# Side-chain swaps in a minibinder against a DUF218 domain-containing protein

The target is a DUF218 domain-containing protein from Candidatus Nealsonbacteria.

Target sequence: MLKKLKLLFECFFNWPFCCSIKPEGKVEDADVIIAPSFGQGKNDPGFSNVDIAGYIFIALMELKNLPLILQWEVESVYSSFLKGLEERPTLHTIKTHHQWWKYLDTYEMLSQAKQIMEQEGWSKPVLVAHSWHLWRAKRVLEKMGINPIIPSGLNIISFDSESTQWWTRNWLFWILREIPARLIHFKRGWI

Starting binder sequence: MSEIELALKIREVAKIYRKARKNKKEVSDEDLEIAEKILEEAKKSKNRYIQALYKIVEFYIKQ

Computed backbone of the complex, before any changes:
Amino acid sequence: MLKKLKLLFECFFNWPFCCSIKPEGKVEDADVIIAPSFGQGKNDPGFSNVDIAGYIFIALMELKNLPLILQWEVESVYSSFLKGLEERPTLHTIKTHHQWWKYLDTYEMLSQAKQIMEQEGWSKPVLVAHSWHLWRAKRVLEKMGINPIIPSGLNIISFDSESTQWWTRNWLFWILREIPARLIHFKRGWI
Amino acid sequence: MSEIELALKIREVAKIYRKARKNKKEVSDEDLEIAEKILEEAKKSKNRYIQALYKIVEFYIKQ
């Protein structure tokens, strides 16, 4: 009961603190990288997903042999970087159904990621997500019994003002959709 | 230079700046000069993927 009340308070009254997730854990302890997508371009993955893939490629290069579980928009960019590498990591691609009014994509992606982790025997992921998406993604994983490592520097991942997903275009539009998304996730027991 | 080759070189530049950030004496002035030239080429690239890698090195790794 107290945990649910604290979570509800964090969801709706401590927004500046909830959107600023601190780094947590040691990246070297990870056995997999999980990256949900953020936004989508009209005929391309979108700038946010380029940043996510680039962050993995540059900032997490010490983990070069770790398996990757990428939502398909991130994967499409990351595969372009892989063309230059002789060694290829194990790569799992996740597709979700983009029905934004049902608020399912984050839960669906992370549920599939959990299934892959169970099949492969992985237990300690690095979560790479847009910093404004990070709070809810982290909470979904924690509710599933997974305590992800949060790397530093995720705020370098930008919004895409040209995203076809209007709520991912800027921080204000994100808040407008994130409020009902958190309510629905909380009501369904996903956070 | 192809965009794939440039992406790999930007990755190597990131290694150089991380090393310099930990201990400046372990990185030669020549290595830093080469790294800066590669970053300048990346900065001028019209390829979005290269621009993202440039941004990450310039504004996250070097900081």

Every structure and binding outcome here comes from computation, not experiment.

Mutant 1. R48K changes a binder arginine in helix 3 that forms a salt bridge with target D44 and rests against target F47. Predicted affinity falls far below that of the starting design. Lysine keeps both interactions, so the contacts do not explain the loss.

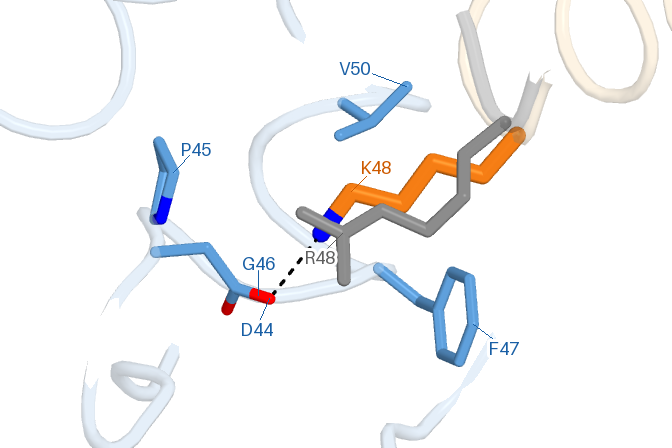
R48K near target D44, F47 and V50, with the old side chain gray, the new one orange and target residues blue. In every panel, a dashed line is a polar contact in that particular model; the text counts only contacts that most of the models share.

Mutant 2. R11Q/K55R/I56R alters three binder contacts: R11 lies against target F57 and I58, K55 pairs with target D51, and I56 nestles among target G54, Y55, I58 and I156. Introduced into the starting design, the swaps severely impair modelled binding. No reliable bound arrangement emerges. Burying a charge at position 56 is a plausible cause, but no swap is tested separately.

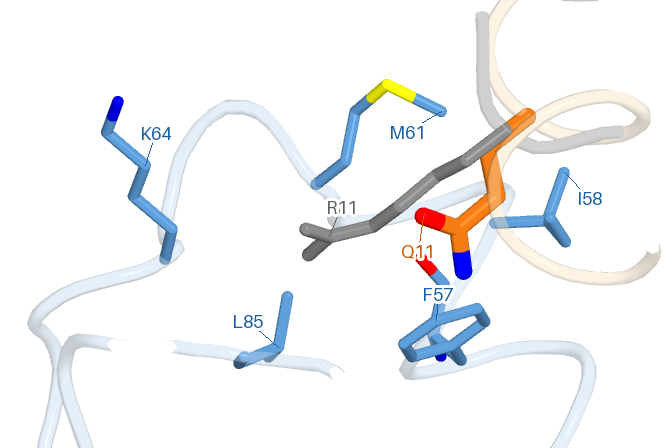
R11Q overlaid on the earlier design's pose, near target F57, I58 and M61.

Mutant 3. A14Y/K55G/I56L changes binder K55 and I56 again, along with A14, which grazes target I58. The combination greatly weakens the predicted interaction, and the binder again cannot be placed with confidence. Glycine cannot pair with target D51 and may destabilize the helix, while tyrosine may crowd the interface.

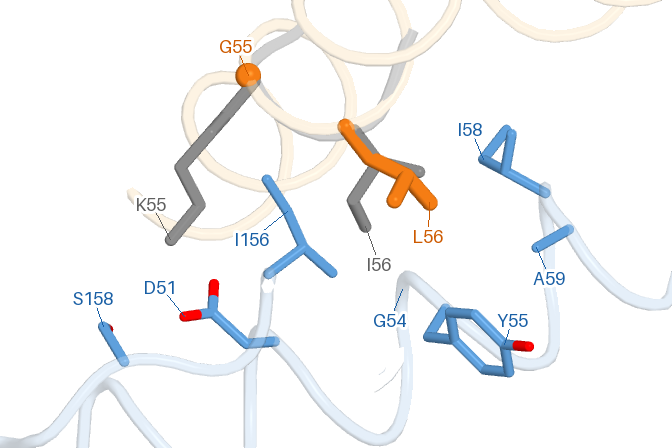
I56L and K55G overlaid on the earlier design's pose, near target D51, Y55, I58 and I156.

Mutant 4. K15E reverses the charge of a binder residue in helix 1 that has no consistent target partner. The model suggests a more potent binder than the starting design, and this becomes the best design so far. E15 only brushes target M61, and binder R18 loses a hydrogen bond to the backbone of target A59. These contacts do not explain the gain, though glutamate might balance the binder's nearby positive charges.

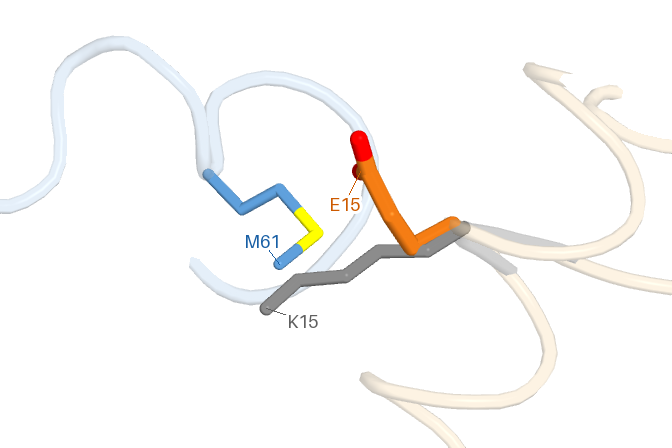
K15E beside target M61.

Mutant 5. F59W enlarges a ring on binder helix 3 that only just reaches target I156. Compared with the best design so far, it is predicted to enhance affinity, and it is carried forward. The tryptophan lies against target Y55, S152, G153 and I156, while binder R18 and Y60 gain contact with target M61. The larger ring probably covers surface that phenylalanine leaves open.

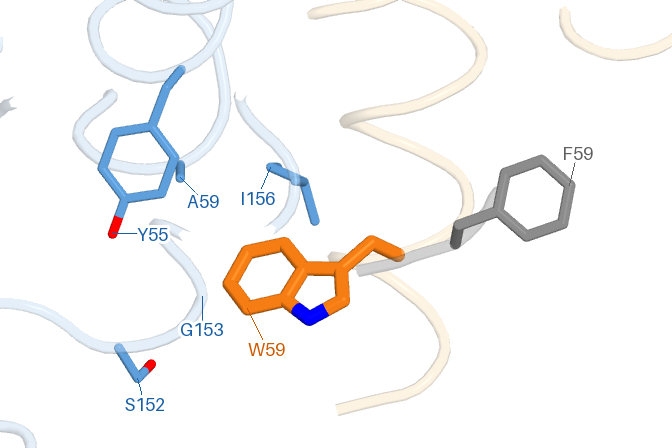
F59W with target Y55, S152, G153 and I156.

Mutant 6. R11V/Y49Q/K55Y replaces binder R11 and K55, which form salt bridges with target E87 and D51 respectively, and binder Y49, which contacts target V50, V77 and F81. Predicted affinity is much worse. Binder Q49 and Y55 make hydrogen bonds to target S80 and D51, but both original salt bridges go, as do hydrogen bonds to the target backbone at F57 and I156. The new bonds, including a bridge from binder R48 to target D51, apparently cannot compensate.

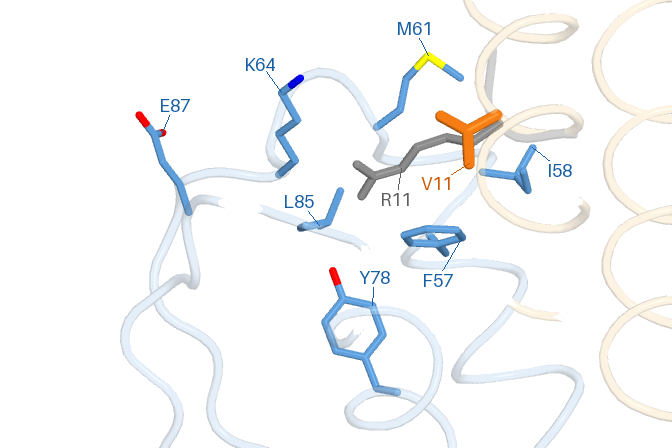
R11V with target F57, I58, M61 and E87.

Mutant 7. L8P replaces a leucine in binder helix 1 that leans on target L85. Placed in the best design so far, it does not appreciably alter computed binding and is not kept. Proline retains the contact, and binder I4 reaches target F81. Since proline usually strains helices, this tolerance suggests that the modelled interface asks little of position 8.

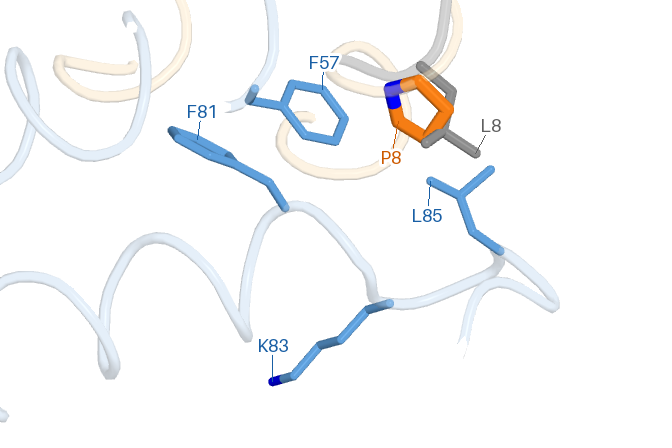
L8P near target F57, F81 and L85.

Mutant 8. E15F/R48Y/A52K changes binder E15, which touches target M61, binder R48, which touches target F47, and binder A52, which skims target V50 and D51. Together the swaps sharply weaken the expected interaction. The new lysine bonds with target D51 and S158, but binder R11 loses its bridge to target E87, and binder K55 its hydrogen bond to target I156. The added bulk may shift the binder away from established partners.

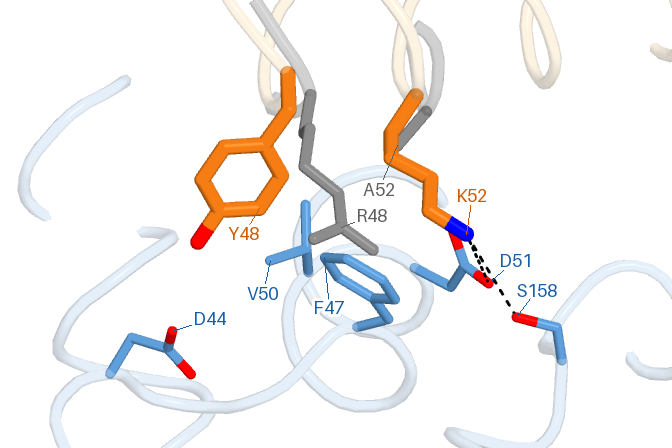
A52K and R48Y with target F47, V50, D51 and S158.

Mutant 9. R18M removes the charge from a residue in binder helix 1 that rests on target M61. The binder is expected to be about equally potent, and the swap is set aside. Methionine touches target M61 and E62, and binder K22 gains a salt bridge to the latter. A positive charge at position 18 seems dispensable.

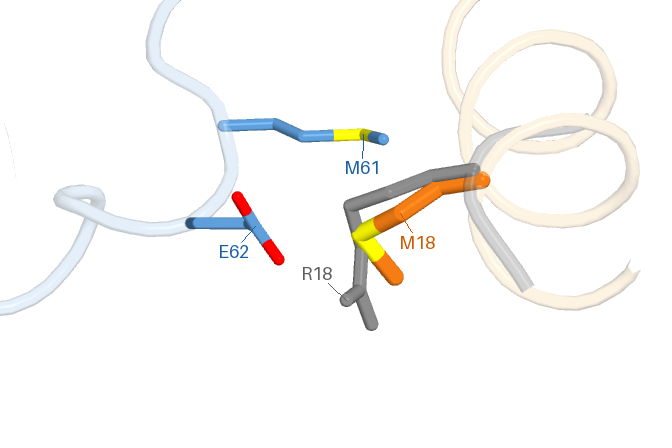
R18M beside target M61 and E62.

Mutant 10. L53F changes a leucine in binder helix 3 that sits among target G54, F57, I58 and F81. Relative to the best design so far, it is predicted to reduce affinity. Phenylalanine keeps those neighbors, but binder R11 loses contact with target I58. This hydrophobic patch may fit leucine better than a wider, rigid ring.

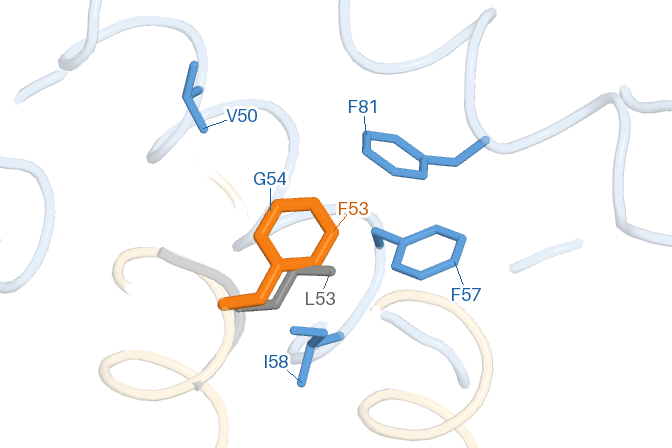
L53F among target G54, F57, I58 and F81.

Mutant 11. A52H enlarges the binder alanine lying at the edge of target V50 and D51. Predicted affinity is roughly maintained, and the swap is not adopted. Histidine contacts target F47 and V50 and forms a hydrogen bond with target D51, while binder Y49 and L53 part from target F81 and F57 respectively. The gains and losses may cancel.

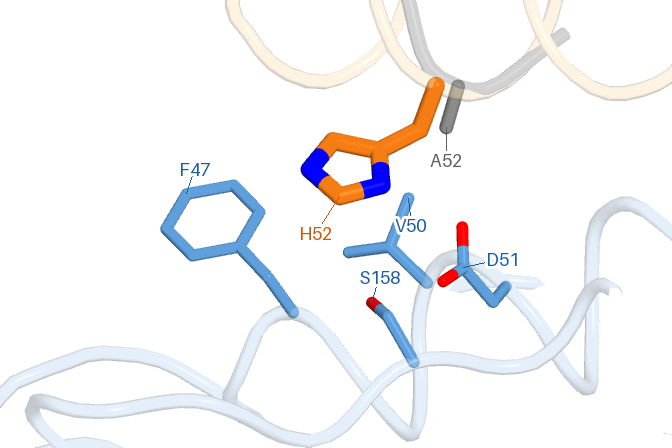
A52H with target F47, V50 and D51.

Mutant 12. L53W/K55R/I56V changes the two aliphatic binder residues lying over target G54 and I58, plus the lysine paired with target D51. Applied to the best design so far, it badly impairs modelled binding. Tryptophan keeps leucine's partners, and arginine keeps the salt bridge but not the hydrogen bond to target I156. Valine no longer reaches target D51, Y55 or I58. Crowding at position 53 and a gap at 56 could both contribute.

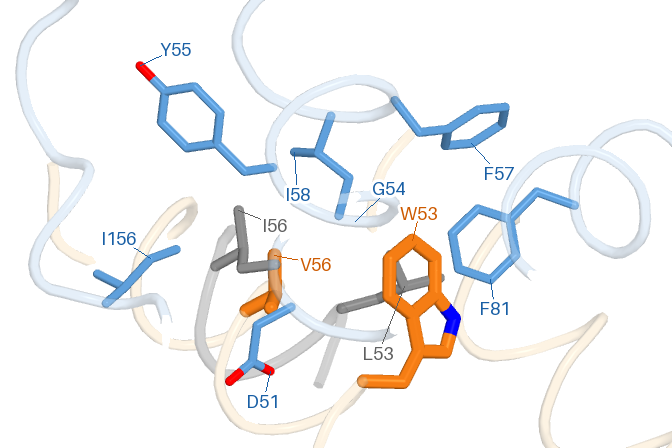
I56V and L53W with target G54, Y55, F57, I58, F81 and I156.

Mutant 13. A52W again replaces the binder alanine in light contact with target V50 and D51. It greatly weakens the computed interaction. Tryptophan meets target F47 and V50 without histidine's hydrogen bond. The neighboring contacts lost with histidine go again, and binder L53 also leaves target G54, suggesting that the larger ring props helix 3 away from the target.

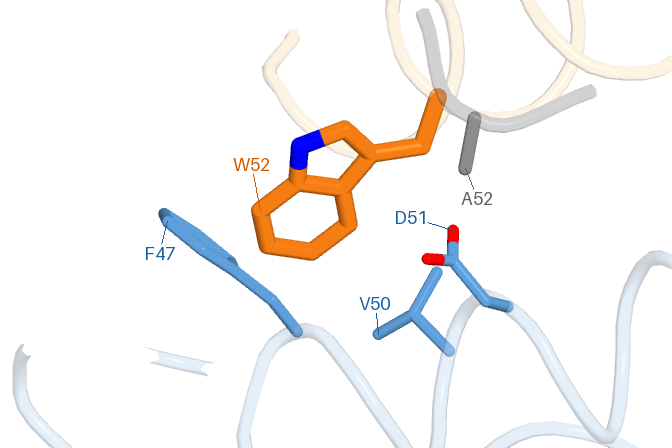
A52W with target F47, V50 and D51.

Mutant 14. A7G/R48I/L53A shrinks three binder residues: A7 near target F57 and F81, R48 on target F47, and L53 in the hydrophobic patch. The model indicates a far less potent binder. Isoleucine still meets target F47, but binder A53 retains only a faint contact with target I58. Emptying the patch is a likely cost, though the other swaps may add to it.

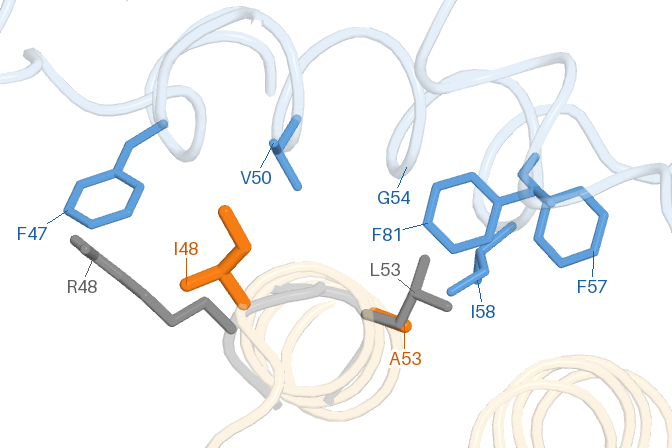
L53A and R48I with target F47, F57, I58 and F81.

Mutant 15. L8A/R18Y/A52S changes binder L8 on target L85, binder R18 on target M61, and binder A52 beside target V50 and D51. Compared with the best design so far, it is predicted to enhance affinity, and all three swaps are carried forward. Alanine still touches target L85, tyrosine covers target M61 and E62, and serine forms a hydrogen bond with target D51, although binder A14 and Y60 lose target M61. Serine may add a bond without crowding, but no single swap can be credited.

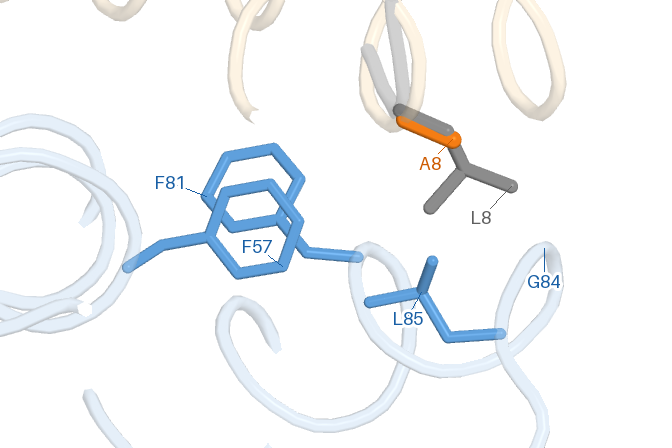
L8A near target F57, F81, G84 and L85.

Mutant 16. I56L reshapes the binder side chain surrounded by target D51, G54, Y55, I58 and I156. Predicted affinity is about unchanged, so isoleucine stays. Leucine keeps all these partners except D51, suggesting that either isomer fills the site. This also hints that the loss in mutant 3 owes more to its other swaps, although the background differs.

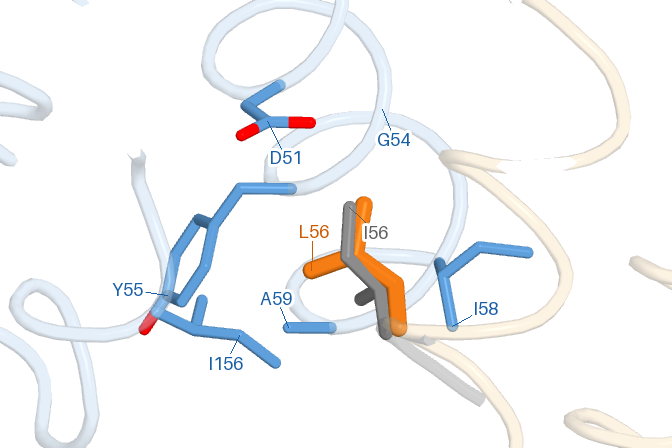
I56L among target D51, G54, Y55, I58 and I156.

The best design overall is mutant 15, which carries L8A/K15E/R18Y/A52S/F59W. It is predicted to bind far better than the starting design, with a confidently modelled interface.

Final binder sequence: MSEIELAAKIREVAEIYYKARKNKKEVSDEDLEIAEKILEEAKKSKNRYIQSLYKIVEWYIKQ

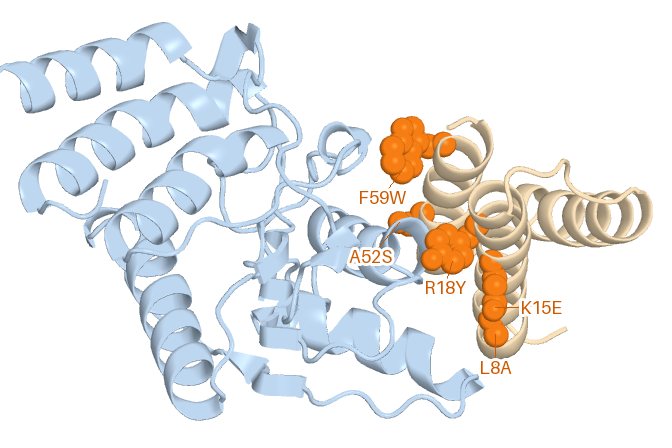
The final complex, with the target pale blue, the binder pale orange and side chains that differ from the start as orange spheres.

The predictions favor a binder whose helix 3 covers the target's hydrophobic surface with well-fitted side chains. Binder position 53 suits leucine over target F57, I58 and F81, position 56 accepts isoleucine or leucine, and position 59 benefits from tryptophan against target Y55 and I156. Binder Y49 covers target V50, V77 and F81, though it is never changed alone. Around this core, the favored designs keep binder R11 and K55, each combining a salt bridge with a hydrogen bond to the target backbone, and have arginine rather than lysine at 48.

Elsewhere on the binder, the predictions prefer glutamate to lysine at 15 and allow variety at 8 and 18. Position 52 accommodates alanine, serine or histidine, the last two bonding to target D51. They disfavor tryptophan at 52, phenylalanine at 53, and combinations that shrink or charge the hydrophobic core or remove the bonds made by binder R11 and K55. Added contacts are no guarantee of better predicted binding, particularly when they displace existing ones.